# Replacements in a minibinder against a bacterial PIN domain-containing protein

The target was a bacterial PIN domain-containing protein: MKFLLDTHAFIWLNSSPEKLSARVRGHCEQGTDRFYLSLVSPWEMQIKRQLGKLSYDPINDQLVRANLDRNNINLLPISLVHVEQLAQLPMHHRDPFDRMLVAQAQIEGMTLITADTALAPYDVAILW

The starting binder was: MKKTIEEMIANTEDEEMRDIFAYFYKQVNKVDEELQLAILALIRAYGAPEAEELADAIEEELQ

Here is the predicted structure of the unmutated complex.
């Protein structure tokens, strides 16, 4: 299966894996699934760091690539089809970064890994 | 008189989103067309009328 990590899940995978659900950890341990991080997540982290608003334990965003390699996580770039899909999403909540993740998961056929129940109304597969 | 982009950003009531929009506007002339479109889509994805107005103004300026 293909999984798309939300920003918090990526942070926890690297720093606090006990905060991940047992289901998510089970998939990580199987080694048969592919995990992705959207470019939008390190972008969001960079923006919030520059604004002094980063609210979780610091991940060094300069080391994002090293963390991707260590955990065999694939980087998912932002493409035009993702942008077009974002414009079509119903307005169920207002976080633009989360809404881009939903759009990308829909286009790429990925299951979104997130603990955020605000995403439940979207037509996207969620794992937690 | 037409609102400036700076005035549209200042009128965004949510402080965090106002700062994010200022950041996006600062970057939008420094990135390629695909990322420009992503920035505009992210601004519009906030869903407020002021965000739609802002994205339209930035898009017009880029043309």
């Amino acid at each position: 299966m293909k999984f798309l990590l939300d920003t918090h899940a990526f942070i926890w995978l690297n720093s606090s894996p006990e905060k991940l659900s047992a289901r998510v950890r089970g998939h990580c341990e199987q080694g048969t699934d592919r995990f992705y991080l959207s470019l939008v997540s390190p972008w969001e982290m960079q923006i919030k760091r520059q604004l002094g608003k980063l609210s979780y334990d610091p991940i060094n965003d300069q080391l994002v690539r090293a963390n991707l390699d260590r955990n065999n996580i694939n980087l998912l770039p932002i493409s035009l089809v993702h942008v077009e899909q974002l414009a079509q999403l119903p307005m169920h909540h207002r976080d633009p970064f989360d809404r881009m993740l939903v759009a990308q998961a829909q286009i790429e056929g990925m299951t979104l890994i997130t603990a955020d129940t605000a995403l439940a109304p979207y037509d996207v597969a969620i794992l937690w | 008189m037409k609102k400036t982009i700076e005035e549209m950003i200042a009128n965004t009531e949510d402080e965090e989103m106002r700062d994010i929009f200022a950041y996006f506007y600062k970057q939008v002339n420094k990135v390629d067309e695909e990322l420009q479109l992503a920035i505009l889509a992210l601004i519009r994805a906030y869903g407020a009328p002021e965000a739609e107005e802002l994205a339209d103004a930035i898009e017009e300026e880029l043309q």

Every structure and binding outcome here is a prediction drawn from a modelled interface, not a measurement.

## I20T/D32S/Y46F

The mutant I20T/D32S/Y46F came out ahead in the prediction and became the current lead. Binder Ile20 had rested against target Phe97, whereas the smaller threonine only grazed it and Ile47. Losing its hydroxyl, the binder's ring at position 46 shifted from target Arg94 to Pro96, plausibly a better nonpolar match. Loop position 32 made no lasting contact either way, and no replacement could be credited alone.

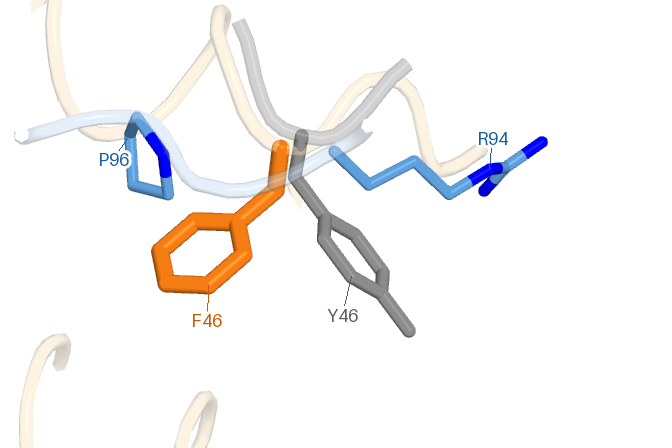
Y46F beside target Arg94 and Pro96, with the old side chain gray, the new one orange and target residues blue. These views use one predicted model apiece and draw its polar contacts as dashes; the text goes by what most predictions agree on, which may be fewer bonds.

## D19A/L37F/L42K

D19A/L37F/L42K was expected to reduce affinity sharply and yielded no reliable bound structure. In the current lead, binder Asp19 met target Leu51, and binder Leu37 met target Leu80. The binder's Leu42, on helix 3, nestled among target Val40, Trp43, Pro96 and Met100, where burying a charged lysine would probably be costly.

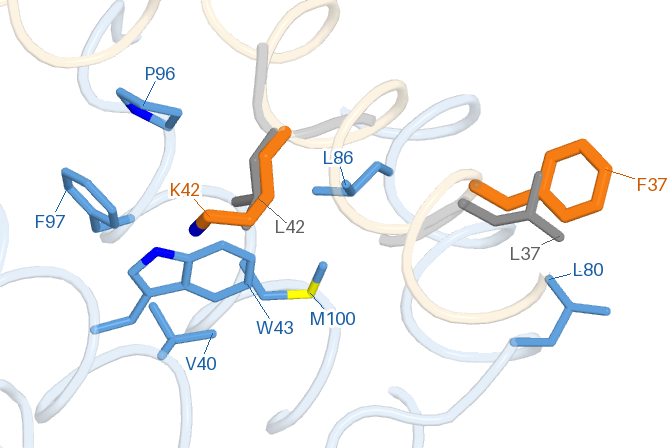
L42K and L37F with target Val40, Trp43, Leu80, Pro96 and Met100.

## E15V/F24M

E15V/F24M fell far behind in the prediction. Binder Met24, on helix 2, kept phenylalanine's partners, target Trp43 and Phe97, but a flexible chain may have fitted these aromatics less well than a flat ring. Binder position 15, previously unengaged, brushed target Lys53, while binder Leu37 lost target Leu80.

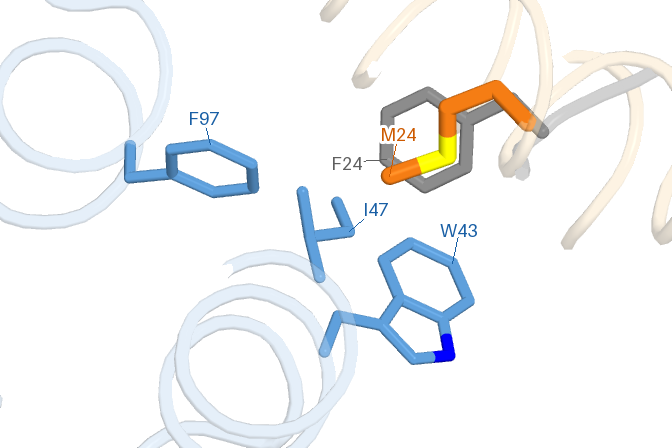
F24M with target Trp43, Ile47 and Phe97.

## T20Y/A41T

The prediction put T20Y/A41T far behind the current lead. Both replacements firmed up glancing contacts: binder Tyr20 with target Ile47 and Phe97, and binder Thr41 with target Val83 and Leu86. However, binder Leu37 slid from target Leu80 to Val83, and packing against target Gln46 and Ile78 was lost, suggesting that added bulk shifted the helices.

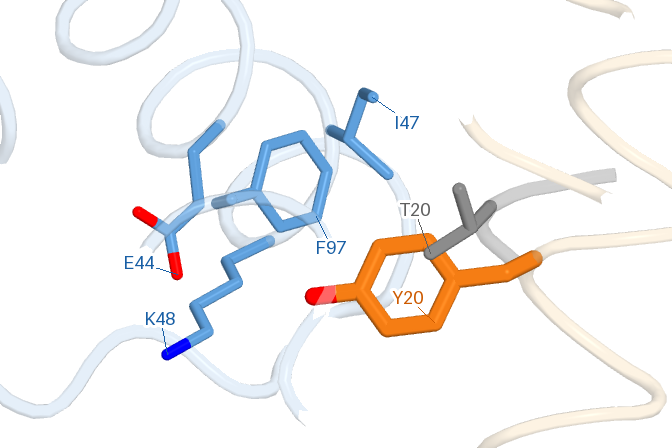
T20Y with target Glu44, Ile47, Lys48 and Phe97.

## E34I/G47I

E34I/G47I was expected to reduce affinity. Binder Glu34 had hydrogen-bonded to the backbone of target Leu80; isoleucine's side chain cannot, and it lay against target Ser79 instead. Binder Ile47 engaged target Met91 and Arg94 more closely than the loop glycine had, but binder Ala45 lost its backbone hydrogen bond to target Arg99. The lost bonds may have outweighed the gains.

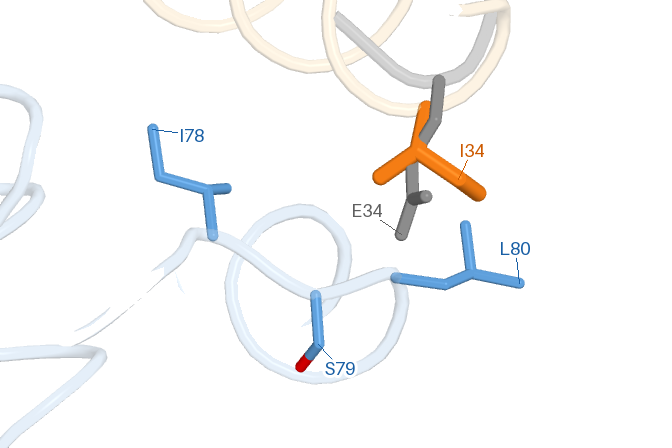
E34I with target Ile78, Ser79 and Leu80.

## E15Q/A45L

E15Q/A45L came out far behind in the prediction, with no trustworthy placement on the target. Binder Glu15 had lacked a steady partner, so suspicion fell on binder Ala45. It had fitted against target Leu86 and Pro96 while its backbone bonded to Arg99, probably leaving little room for leucine.

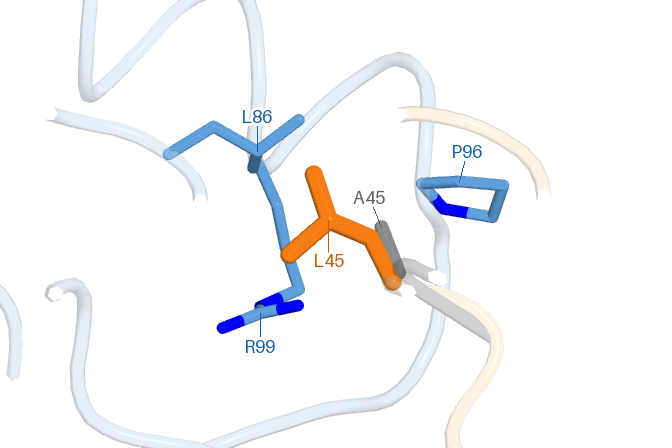
A45L overlaid on the current lead's pose, with target Leu86, Pro96 and Arg99.

## D19A/I39M

D19A/I39M was expected to enhance affinity, and both replacements joined I20T/D32S/Y46F in the current lead. Binder position 19 still met target Leu51, and binder position 39 still met target Trp43, so the contacts did not explain the gain. Removing a charge beside leucine, or fitting pliable methionine against tryptophan, might have helped. The result also suggested that D19A had not been the main problem in D19A/L37F/L42K.

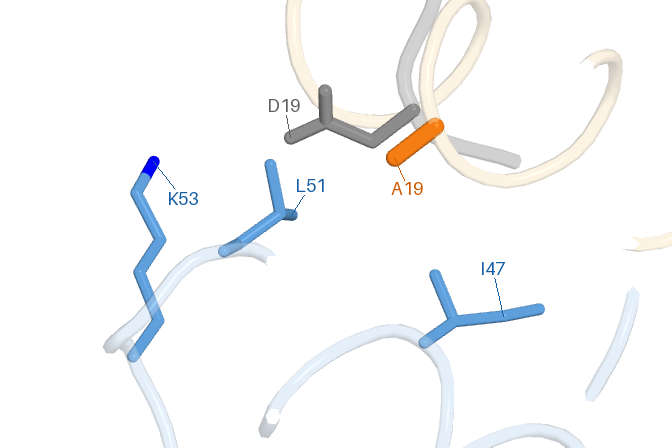
D19A with target Ile47, Leu51 and Lys53.

## D14G/A41S/L42W

A large drop in affinity was predicted for D14G/A41S/L42W, whose bound arrangement was uncertain. Tryptophan may have overfilled the nonpolar site that held binder Leu42. The binder's Ala41 had only skimmed target Val83 and Leu86, and its Asp14 had no stable partner, though either replacement could have contributed.

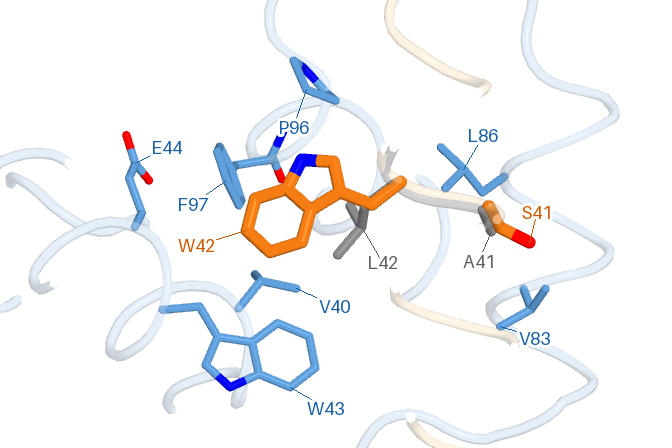
L42W and A41S overlaid on the current lead's pose, with target Val40, Trp43, Val83, Leu86 and Pro96.

## T4S/K26R

T4S/K26R finished about level in the prediction and was not kept. Both replacements were conservative, at binder positions without persistent contacts. Binder Arg26 just reached target Gln50, and binder Glu16 gained a salt bridge to target Lys53, to no evident benefit.

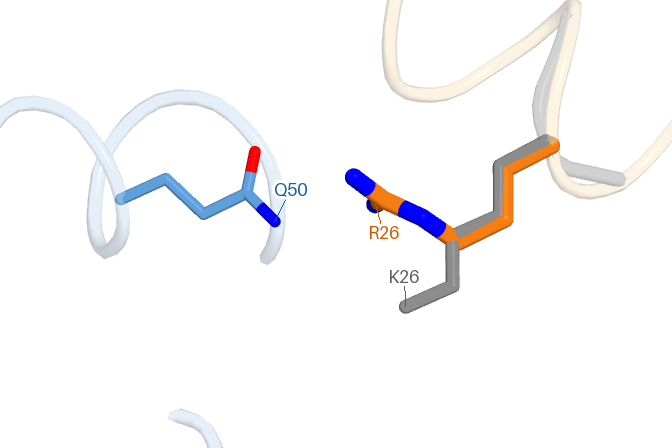
K26R with target Gln50.

## A19L/Y23I

A19L/Y23I was expected to reduce affinity greatly. Binder Tyr23 had spanned target Trp43, Gln46 and Ile47, but isoleucine retained only Gln46, and binder Phe24 lost target Phe97. Binder Leu19 reached beyond target Leu51 to Ile47 and Gln50, apparently without making up for the missing ring.

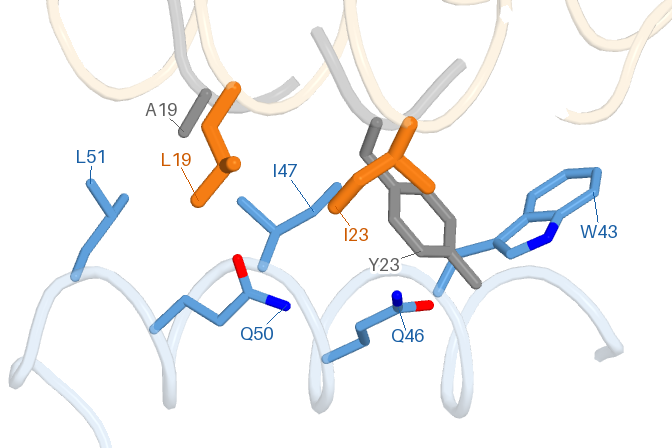
Y23I and A19L with target Trp43, Gln46, Ile47, Gln50 and Leu51.

## E16L/T20Y

In the prediction, E16L/T20Y came out behind. Replacing binder Glu16 removed a like charge near target Asp95 and left a faint contact with target Leu51. Binder Tyr20 touched target Phe97 as well as Ile47, threonine's partner. These seemingly helpful changes did not explain the loss, although both Tyr20 mutants had now trailed.

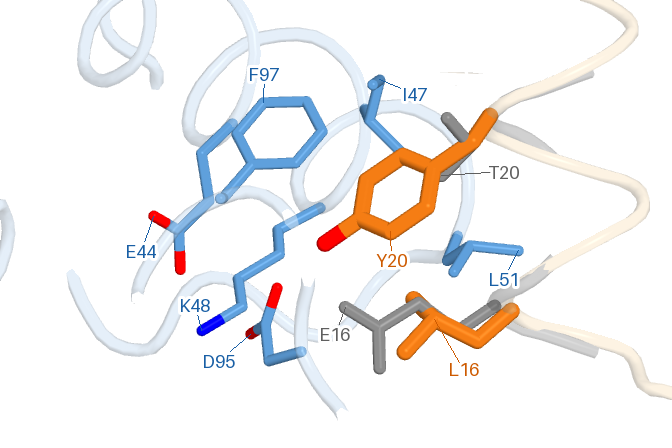
T20Y and E16L with target Ile47, Leu51, Asp95 and Phe97.

## A41D/F46S

A41D/F46S landed far behind in the prediction. Binder Asp41 pressed a charge against nonpolar target Val83, which alanine had merely brushed. Binder Ser46 gave up the ring's contact with target Pro96, and binder Ala45 lost both Pro96 and its bond to target Arg99. Polar side chains seemed ill suited to this patch.

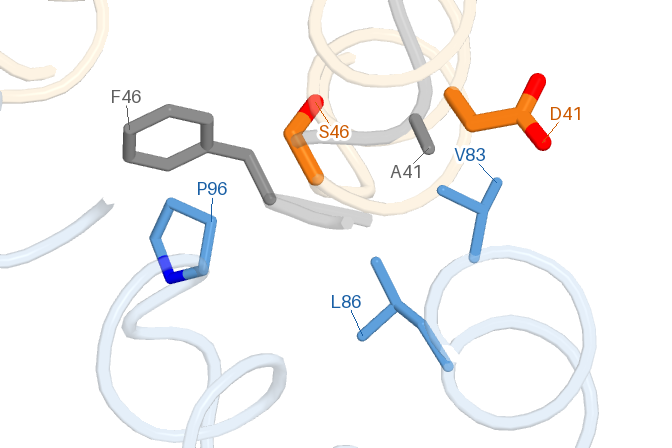
A41D and F46S with target Val83, Leu86 and Pro96.

## E16H/Y23G/A38K

For E16H/Y23G/A38K, much weaker affinity was expected, and no convincing complex emerged. Glycine removed binder Tyr23's broad contact and may have loosened helix 2, while lysine added length and charge where binder Ala38 had met target Ile78. Any benefit from removing binder Glu16's charge near target Asp95 was hidden.

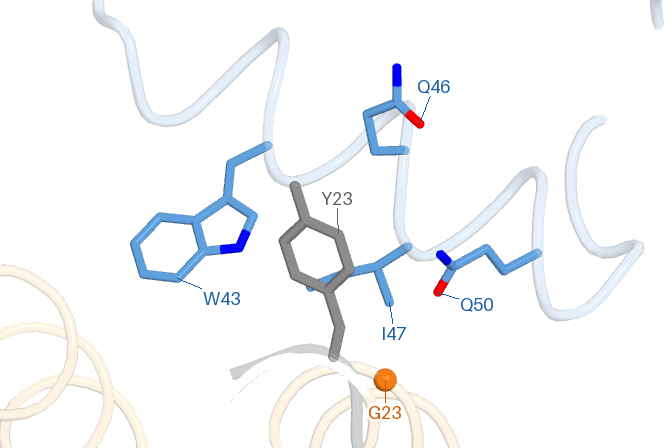
Y23G with target Trp43, Gln46, Ile47 and Gln50.

## A45I/F46R

A45I/F46R trailed by a wide margin in the prediction. Binder Ile45 touched target Leu86, Pro96 and Arg99 but lacked alanine's backbone hydrogen bond. Binder Arg46 traded packing on target Pro96 for a bond to the backbone of target Arg94, bringing two positive charges close enough that they probably repelled.

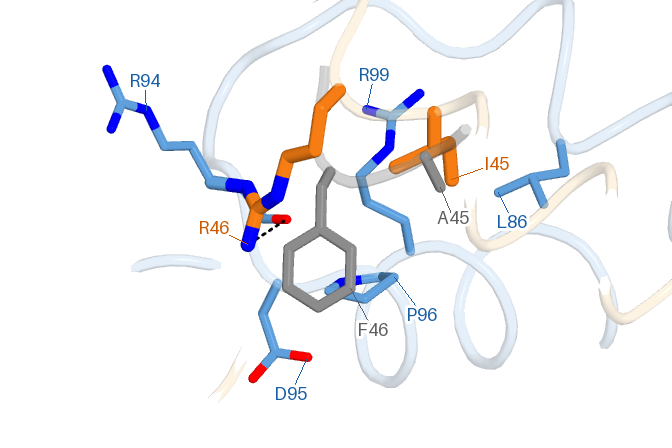
A45I and F46R with target Leu86, Arg94, Pro96 and Arg99.

## L35I/A45K/F46V

L35I/A45K/F46V was expected to reduce affinity substantially. Binder Ile35 preserved leucine's contact with target Trp43. Binder Lys45 kept the backbone bond to target Arg99 and added a bond to target Leu86, but left Pro96 and placed a positive charge beside Arg99. That repulsion may have compounded binder Val46's loose contact with target Pro96.

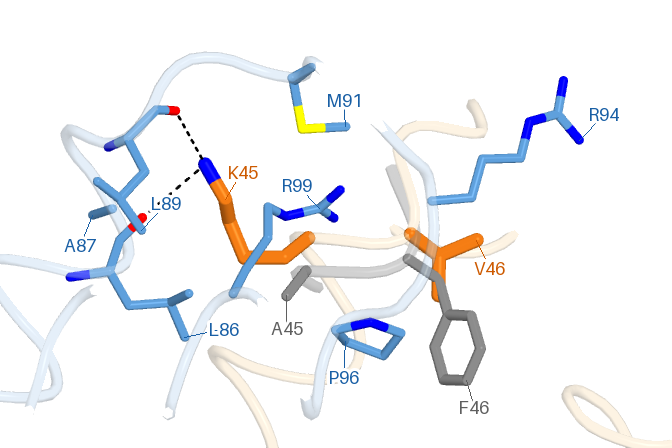
A45K and F46V with target Leu86, Arg94, Pro96 and Arg99.

## T20R/A38I/G47V

T20R/A38I/G47V came out far behind in the prediction and could not be placed reliably. The binder's Thr20, Ala38 and Gly47 had lain beside target Ile47, Ile78 and Met91, respectively. Every replacement added bulk, so crowding was plausible, though its source was unresolved.

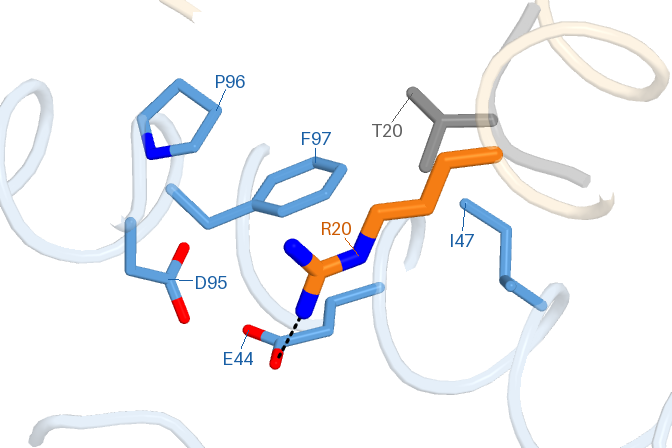
T20R with target Glu44, Ile47, Asp95, Pro96 and Phe97.

## What this target wants from a binder

The best design carried D19A/I20T/D32S/I39M/Y46F and finished far ahead of the start in the prediction, with a confidently modelled interface.

Its sequence was: MKKTIEEMIANTEDEEMRATFAYFYKQVNKVSEELQLAMLALIRAFGAPEAEELADAIEEELQ

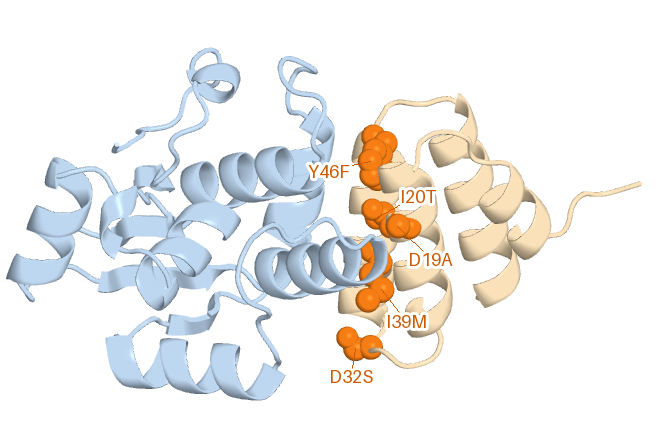
The final complex, with the target pale blue, the binder pale orange and side chains differing from the start as orange spheres.

The predictions favored a largely nonpolar face on binder helices 2 and 3, although every mutant combined replacements, so preferences at single positions remained inferences. Target Trp43 was central, surrounded by the binder's aromatic Tyr23 and Phe24 and its hydrophobic Leu35, Met39 and Leu42. Target Pro96 took binder Leu42, Ala45 and Phe46, with the Ala45 backbone bonded to target Arg99. Binder Glu34 and Leu37 covered target Leu80.

Around the larger anchors, the predictions favored small binder residues: alanine at 19, 38, 41 and 45, threonine at 20 and glycine at 47. They disfavored mutants that enlarged these positions, removed the rings at 23, 24 or 46, put lysine or tryptophan at 42, or set positive charge beside target Arg94 and Arg99.